The target is 7,8-dihydroneopterin aldolase from Kordiimonadaceae.

Target sequence: MADDDLNRATIVPLPARPGLRRVFVRNYTAQARIGVWDHEKQAPQPVRISVDLSVLENGPHHGDELDGVVCYQDVVDTIDFILAGGHIQLVETLAERIAEQTLCDRRVVSVRVMVEKTTAVDGADSVGVEIERHRRA

Starting minibinder sequence: QLEDDLPPLNDAENRAFLRLALAVFRRVKARLKAYARENGLSRAEVRRALRAFRDAMARIYKRLRRQ

Folding the sequences together gives this model.
Amino acid sequence: MADDDLNRATIVPLPARPGLRRVFVRNYTAQARIGVWDHEKQAPQPVRISVDLSVLENGPHHGDELDGVVCYQDVVDTIDFILAGGHIQLVETLAERIAEQTLCDRRVVSVRVMVEKTTAVDGADSVGVEIERHRRA
Amino acid sequence: QLEDDLPPLNDAENRAFLRLALAVFRRVKARLKAYARENGLSRAEVRRALRAFRDAMARIYKRLRRQ
Repeated sequence: MADDDLNRATIVPLPARPGLRRVFVRNYTAQARIGVWDHEKQAPQPVRISVDLSVLENGPHHGDELDGVVCYQDVVDTIDFILAGGHIQLVETLAERIAEQTLCDRRVVSVRVMVEKTTAVDGADSVGVEIERHRRA
Repeated sequence: QLEDDLPPLNDAENRAFLRLALAVFRRVKARLKAYARENGLSRAEVRRALRAFRDAMARIYKRLRRQ
């Protein structure tokens, strides 16, 4: 076996890996016009949205004045703007739009989005989808 | 009235408009926060102004999406 491969790696210090910062919004509640059923099209319903981003840590920032810092308020603004755009039929569509817009910032490496309807199924705490999307290298 | 005559945006146009609108909103937000720090506006005042701006942009987006 392979102890030749391991041997060369064990004595050379590995370089520090660039870090990832986690940016997240958990359980953001909003009223959404969402769903395919007739009663869903007539009134908004509560949704619960969670978004987790992995963002490249910048190297030495010269203080905190860097442009385009991804922050959790930007994620909330994205959600609110998408929801203000009218009726959406599928929770999958809402999740995809959130993911797509957050990945427009090239520092965002990946995003996980969960969208839950909290009143759609009696007996269930929630139903919904979770998606994960990665920036291509 | 004029908006009623325009065809709805297709999916690619909707995504492009949303991307642009969010970019503009973020830039306005940054400038307003800087202005507020220089001029002593409260967080509540800043929040109110940003909400009004977002709502105006969302009304335009909704009209352009018309389904």

All structures and binding effects described here are computed rather than measured.

## Position 26: histidine

The first candidate has histidine in place of Arg26, a residue of the binder's first helix that hydrogen-bonds to target Thr78. It is predicted to bind about as strongly as the starting design, which remains the incumbent. Histidine keeps the hydrogen bond and adds packing against target Asp74, while binder Ala58 loses target Phe81; gain and loss may cancel.

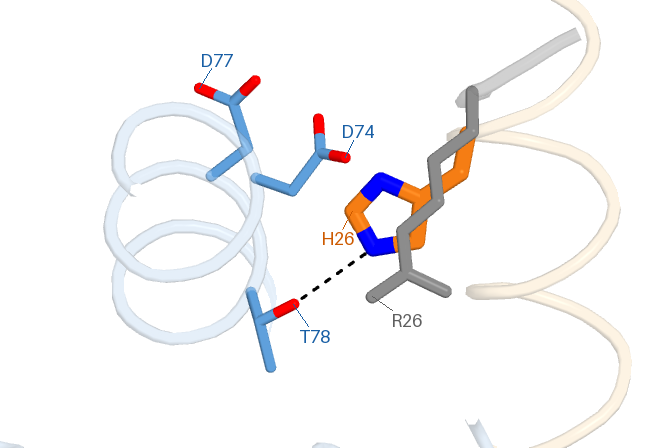
Histidine (orange, new) in place of Arg26 (gray, old), with target Asp74, Asp77 and Thr78 (blue). These views use one predicted model apiece and draw its polar contacts as dashes; a bond that most other predictions lack is treated as absent in the text.

## Position 62: serine

In the second helix, serine goes in place of Lys62, which rests against target Gly85. Modelled binding is essentially unaltered, and the change is set aside. Serine also reaches Gly85, suggesting that this contact needs neither length nor charge.

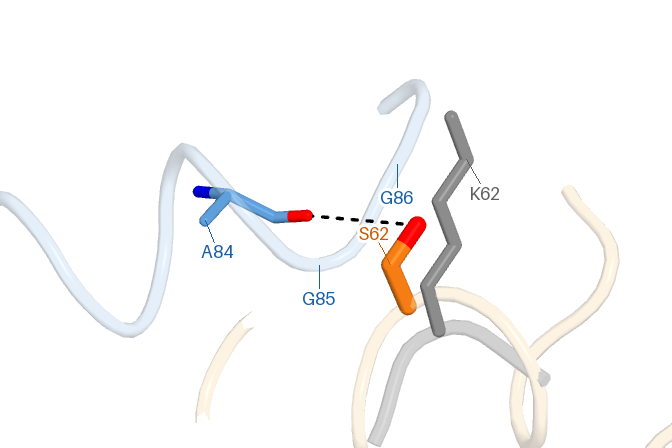
Serine in place of Lys62, with target Ala84, Gly85 and Gly86.

## Positions 61 and 62: tryptophan and arginine

This candidate has tryptophan in place of Tyr61, which contacts target Phe81 and Gly85, and arginine in place of Lys62, which also contacts Gly85. It is expected to bind more avidly and becomes the incumbent.

Arg62 hydrogen-bonds to the backbone of target Ala84 and lies against Gly85 and Gly86. Binder Trp61 keeps the Gly85 contact, but positions 61 and 58 both lose target Phe81. Arginine's hydrogen-bond donors plausibly suit the accessible backbone of this glycine-rich stretch, although neither change can be credited alone.

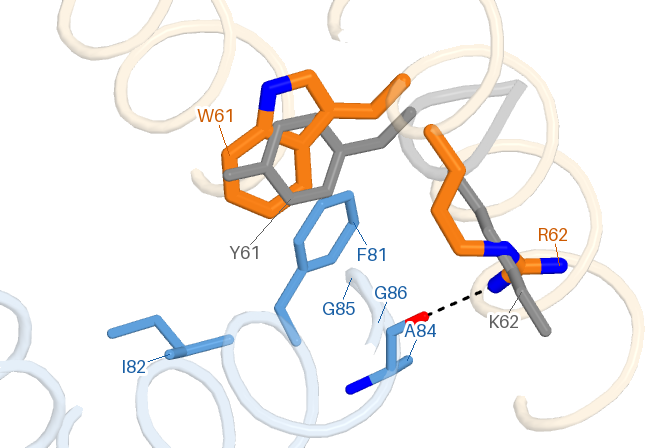
Tryptophan in place of Tyr61 and arginine in place of Lys62, with target Phe81, Ile82 and Ala84 to Gly86.

## Position 58: arginine

Arginine goes in place of Ala58, which now sits against target Ala84. Predicted binding weakens greatly, and alanine stays. No reliable bound arrangement emerges, perhaps because a long side chain cannot fit where the second helix approaches the target.

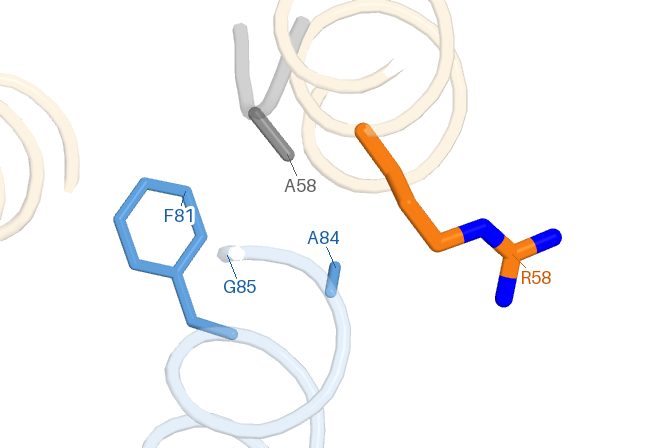
Arginine in place of Ala58, with target Phe81, Ala84 and Gly85.

## Position 19: asparagine

Asparagine is evaluated in place of Arg19, a first-helix residue touching target Cys104. This binder is predicted to bind more weakly than the incumbent and is dropped. Asn19 hydrogen-bonds to target Gln101, but binder Arg15 and Leu18 lose their packing against target Glu100 and Gln101, respectively. Those losses may outweigh the new bond.

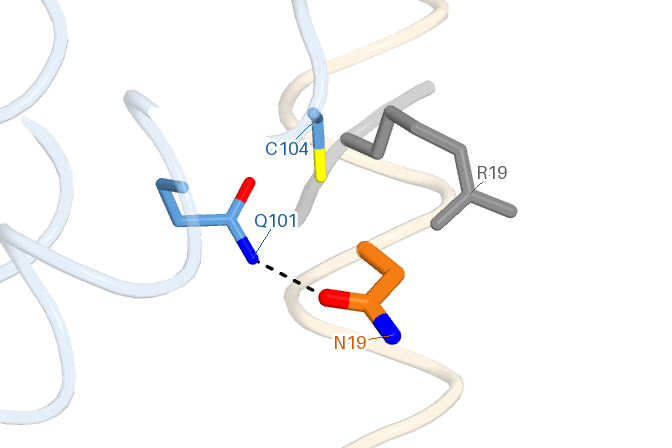
Asparagine in place of Arg19, with target Gln101 and Cys104.

## Position 19: glutamate

The next change is glutamate in place of Arg19, reversing the charge beside target Cys104. Computed binding is about the same, and arginine stays. Glutamate preserves the Cys104 contact, though binder Arg15 loses its salt bridge to target Glu100. Given the result with the shorter asparagine, reach may matter more than charge here.

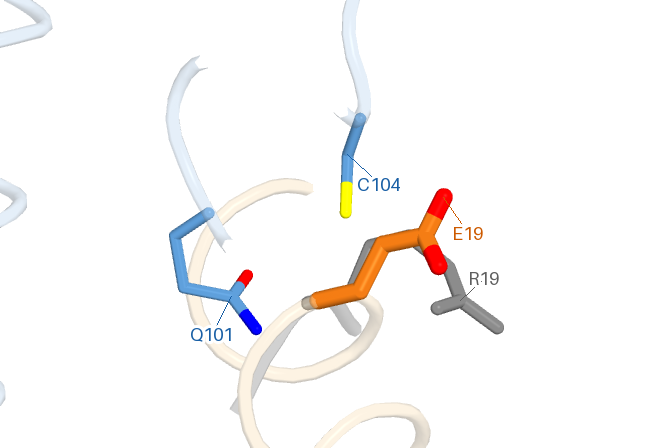
Glutamate in place of Arg19, with target Gln101 and Cys104.

## Position 55: asparagine

This candidate carries asparagine in place of Asp55, a second-helix residue without a stable target contact. It is expected to bind about as avidly as the incumbent, which stands. Asn55 likewise finds no partner, which may explain the indifference, although binder Leu22 gains contact with target Asp77.

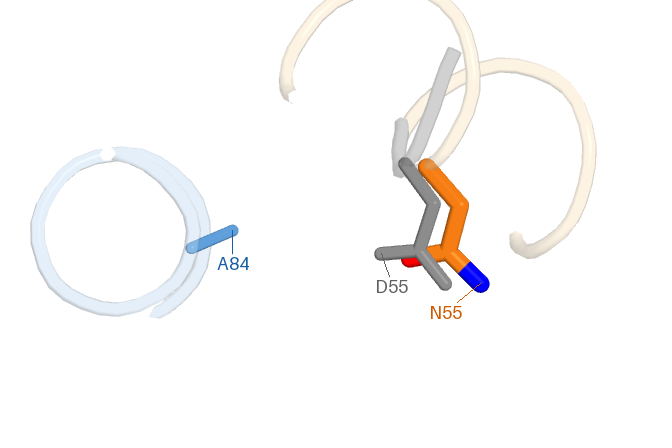
Asparagine in place of Asp55, with target Ala84.

## Position 58: glycine

Glycine in place of Ala58 removes the methyl group that meets target Ala84. Binding is predicted to strengthen, and the change is carried forward. Gly58 only grazes Ala84, while binder Phe53 and Gln67 gain packing against target Phe81 and His87, respectively. Although glycine usually destabilizes helices, it may allow a closer approach here, consistent with the result for arginine.

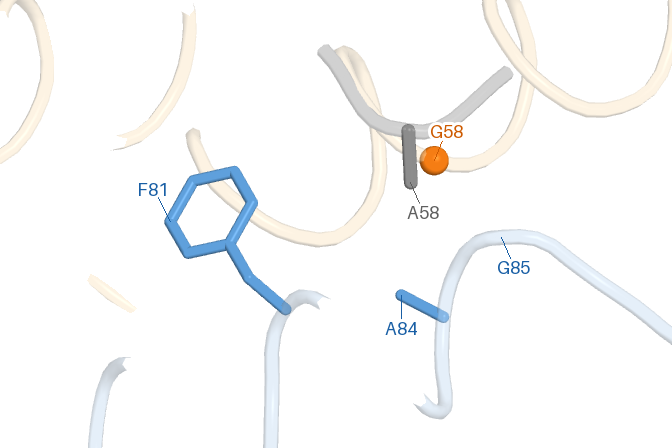
Glycine in place of Ala58, with target Phe81, Ala84 and Gly85.

## Positions 62 and 67: tryptophan and glutamate

Tryptophan is evaluated in place of Arg62, together with glutamate in place of the terminal Gln67. The arginine bonds to the target backbone at Ala84 and touches Gly85 and Gly86; the glutamine lies against target His87 and bonds to its backbone. This binder is predicted to bind far more weakly, and neither change is kept. It cannot be placed reliably on the target. Losing hydrogen-bond donors is a possible cause, but the two effects cannot be separated.

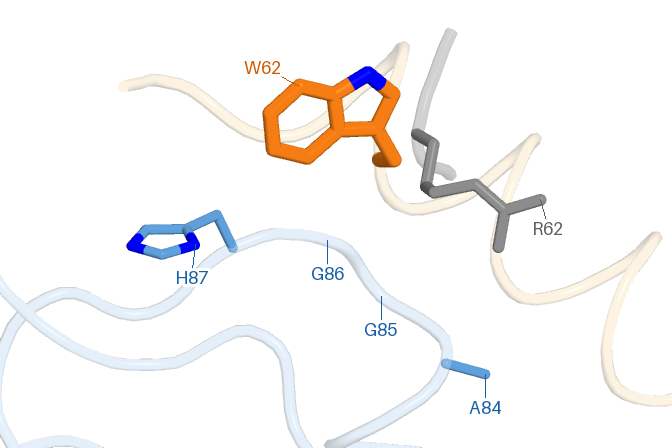
Tryptophan in place of Arg62, with target Ala84 to His87.

## Position 25: leucine

In the first helix, leucine goes in place of Phe25, whose ring meets target Asp77 and Phe81. Modelled binding is severely impaired, and phenylalanine stays. There is no dependable complex to inspect, but the smaller, branched leucine may fail to span both target residues.

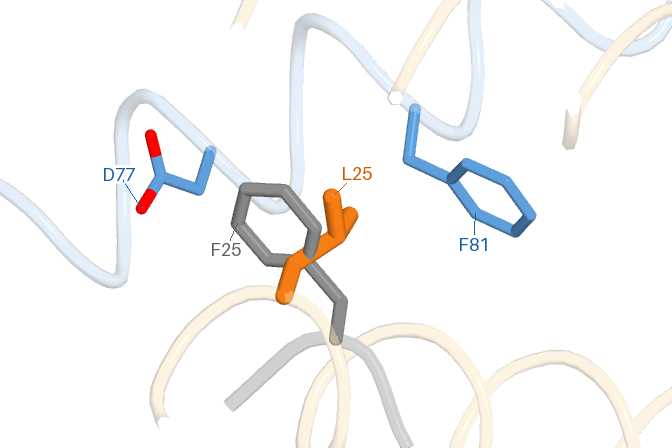
Leucine in place of Phe25, with target Asp77 and Phe81.

## Positions 14 and 56: aspartate and glutamate

This candidate has aspartate in place of Asn14 and glutamate in place of Ala56, one on each helix and neither in steady contact with the target. It is expected to bind about as avidly as the incumbent and is not adopted.

Binder Asp14 and Asp11 form salt bridges with target Arg97, binder Trp61 reaches target Ile82, and Glu56 stays unengaged. Binder Arg15 also comes near Arg97, and repulsion between them may offset the gains.

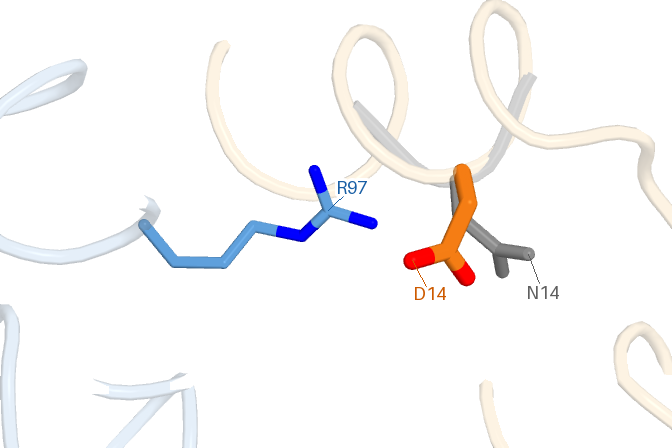
Aspartate in place of Asn14, with target Arg97.

## Position 15: tyrosine

Tyrosine goes in place of Arg15, which forms a salt bridge from the first helix to target Glu100. Predicted binding weakens sharply, and the incumbent stands. No trustworthy complex results. Losing the bridge is an incomplete explanation, since it also disappears with glutamate at position 19 at no evident cost; the ring itself may fit poorly.

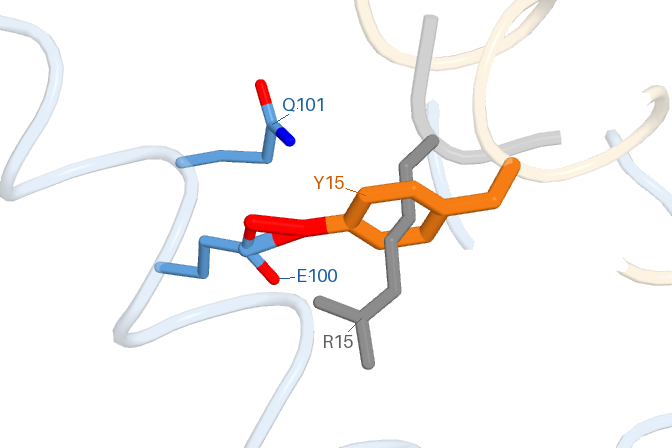
Tyrosine in place of Arg15, with target Glu100 and Gln101.

## Position 26: phenylalanine

Phenylalanine is evaluated in place of Arg26, which by now has no persistent target contact. This binder is predicted to bind more strongly and becomes the incumbent. The ring lies against target Asp74 and Asp77, while binder Leu18 gains target Arg97 and binder Arg54 gains target Ala84. Broad packing may count for more than charge at this acidic patch: the smaller histidine, tried in the starting design, packs against only one of the aspartates.

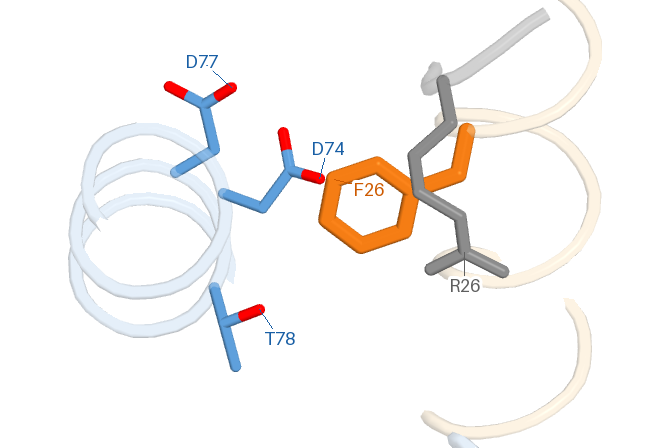
Phenylalanine in place of Arg26, with target Asp74, Asp77 and Thr78.

## Position 41: alanine

Alanine goes in place of Leu41, a binder loop residue that does not steadily engage the target. Computed binding is essentially unaltered, and leucine stays. Alanine makes no lasting contact either, as befits a position outside the interface.

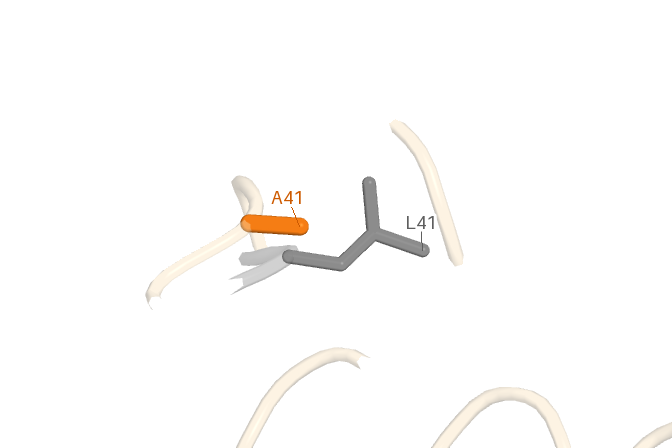
Alanine in place of Leu41, with no target residue near enough to draw.

## Position 21: glycine

This candidate has glycine in place of Ala21, a first-helix residue resting against target Phe81. It is expected to bind more avidly and becomes the incumbent. Gly21 scarcely reaches Phe81, but binder Leu18 and Trp61 now meet that ring, while binder Phe53 leaves it. Removing the methyl group may let the ring settle among larger side chains.

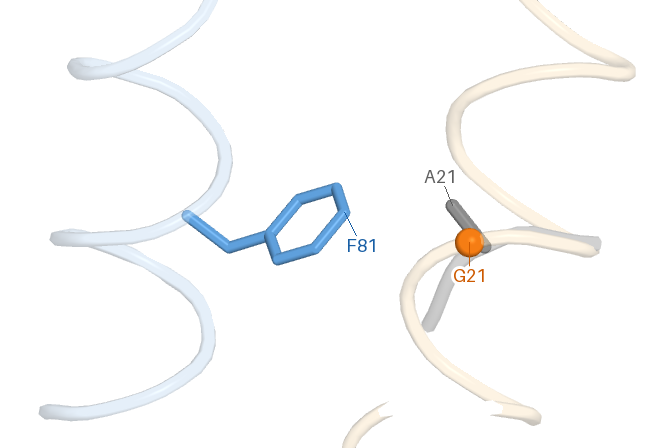
Glycine in place of Ala21, with target Phe81.

## Position 25: tryptophan

Tryptophan in place of Phe25 enlarges the side chain facing target Asp77 and Phe81. Binding is predicted to weaken, and the change is dropped. Tryptophan touches the same two residues, so contacts do not explain the loss. Together with leucine, it suggests a space closely matched to phenylalanine.

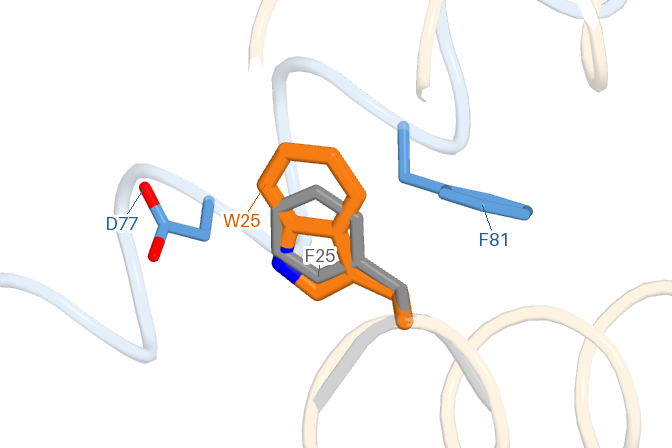
Tryptophan in place of Phe25, with target Asp77 and Phe81.

## Position 66: glycine

Glycine is evaluated in place of Arg66, in the binder's C-terminal tail and without a regular target partner. This binder is predicted to bind about as strongly as the incumbent, which is retained. Glycine also lacks a partner, so this side chain appears dispensable.

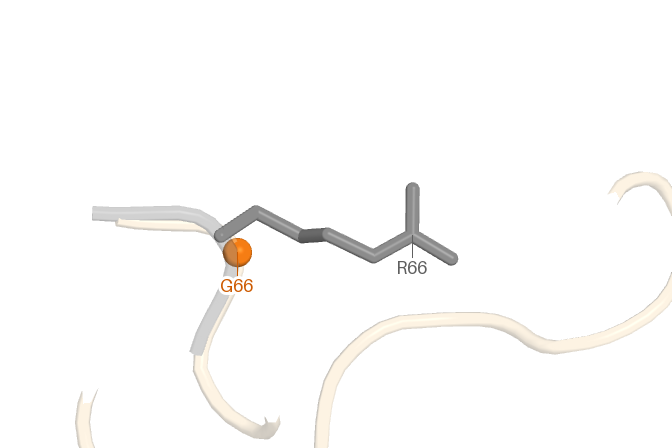
Glycine in place of Arg66, with no target residue close enough to show.

## Position 2: proline

Proline goes in place of Leu2, in the binder's N-terminal loop and without sustained target contact. Modelled binding is about the same, and leucine stays. Proline is equally unengaged, probably too distant to matter.

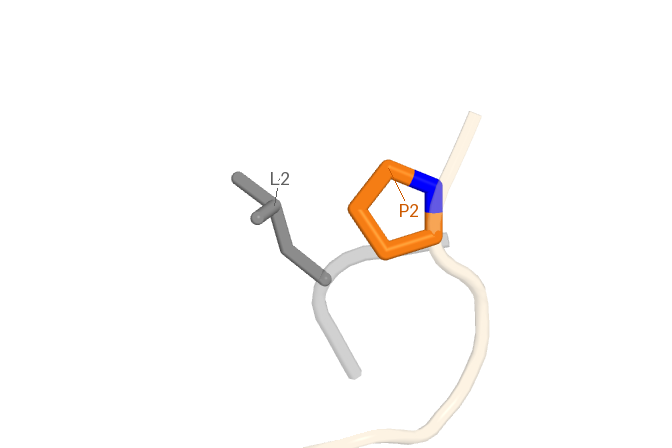
Proline in place of Leu2, with the old binder laid onto the new pose and no target residue in range.

## The resulting design

The best design combines Gly21, Phe26, Gly58, Trp61 and Arg62. It is predicted to bind far better than the starting design, with a confidently modelled interface.

Final sequence: QLEDDLPPLNDAENRAFLRLGLAVFFRVKARLKAYARENGLSRAEVRRALRAFRDAMGRIWRRLRRQ

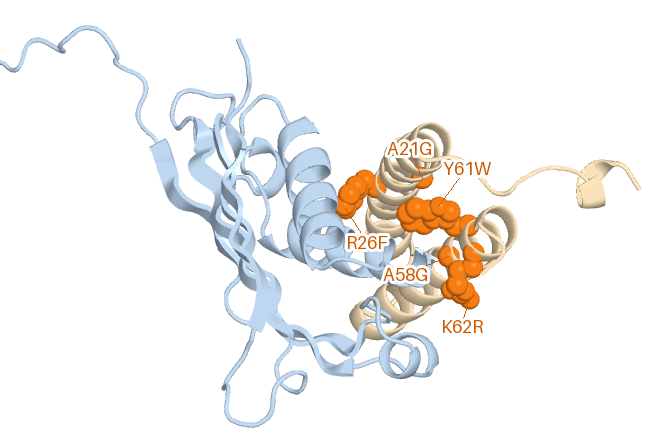
The final complex, with the target pale blue, the binder pale orange and side chains that differ from the start as orange spheres.

The predictions favor a hydrophobic cluster around target Phe81, formed by binder Leu18, Leu22, Phe25, Met57 and Trp61 and joined by Arg54. Position 25 prefers phenylalanine to leucine or tryptophan, while positions 21 and 58 prefer glycine, apparently to make room. At the target's acidic face, the favored design packs Phe26 against Asp74 and Asp77, with salt bridges from binder Lys29 to both and from binder Arg54 to target Asp80. Along target Ala84 to His87, it offers long polar side chains, Arg62, Arg65 and Gln67, that hydrogen-bond to the backbone.

The predictions disfavor arginine at binder position 58, tyrosine at 15, asparagine at 19, and tryptophan at 62 combined with glutamate at 67. Added salt bridges to target Arg97 and changes away from the interface bring no clear predicted gain.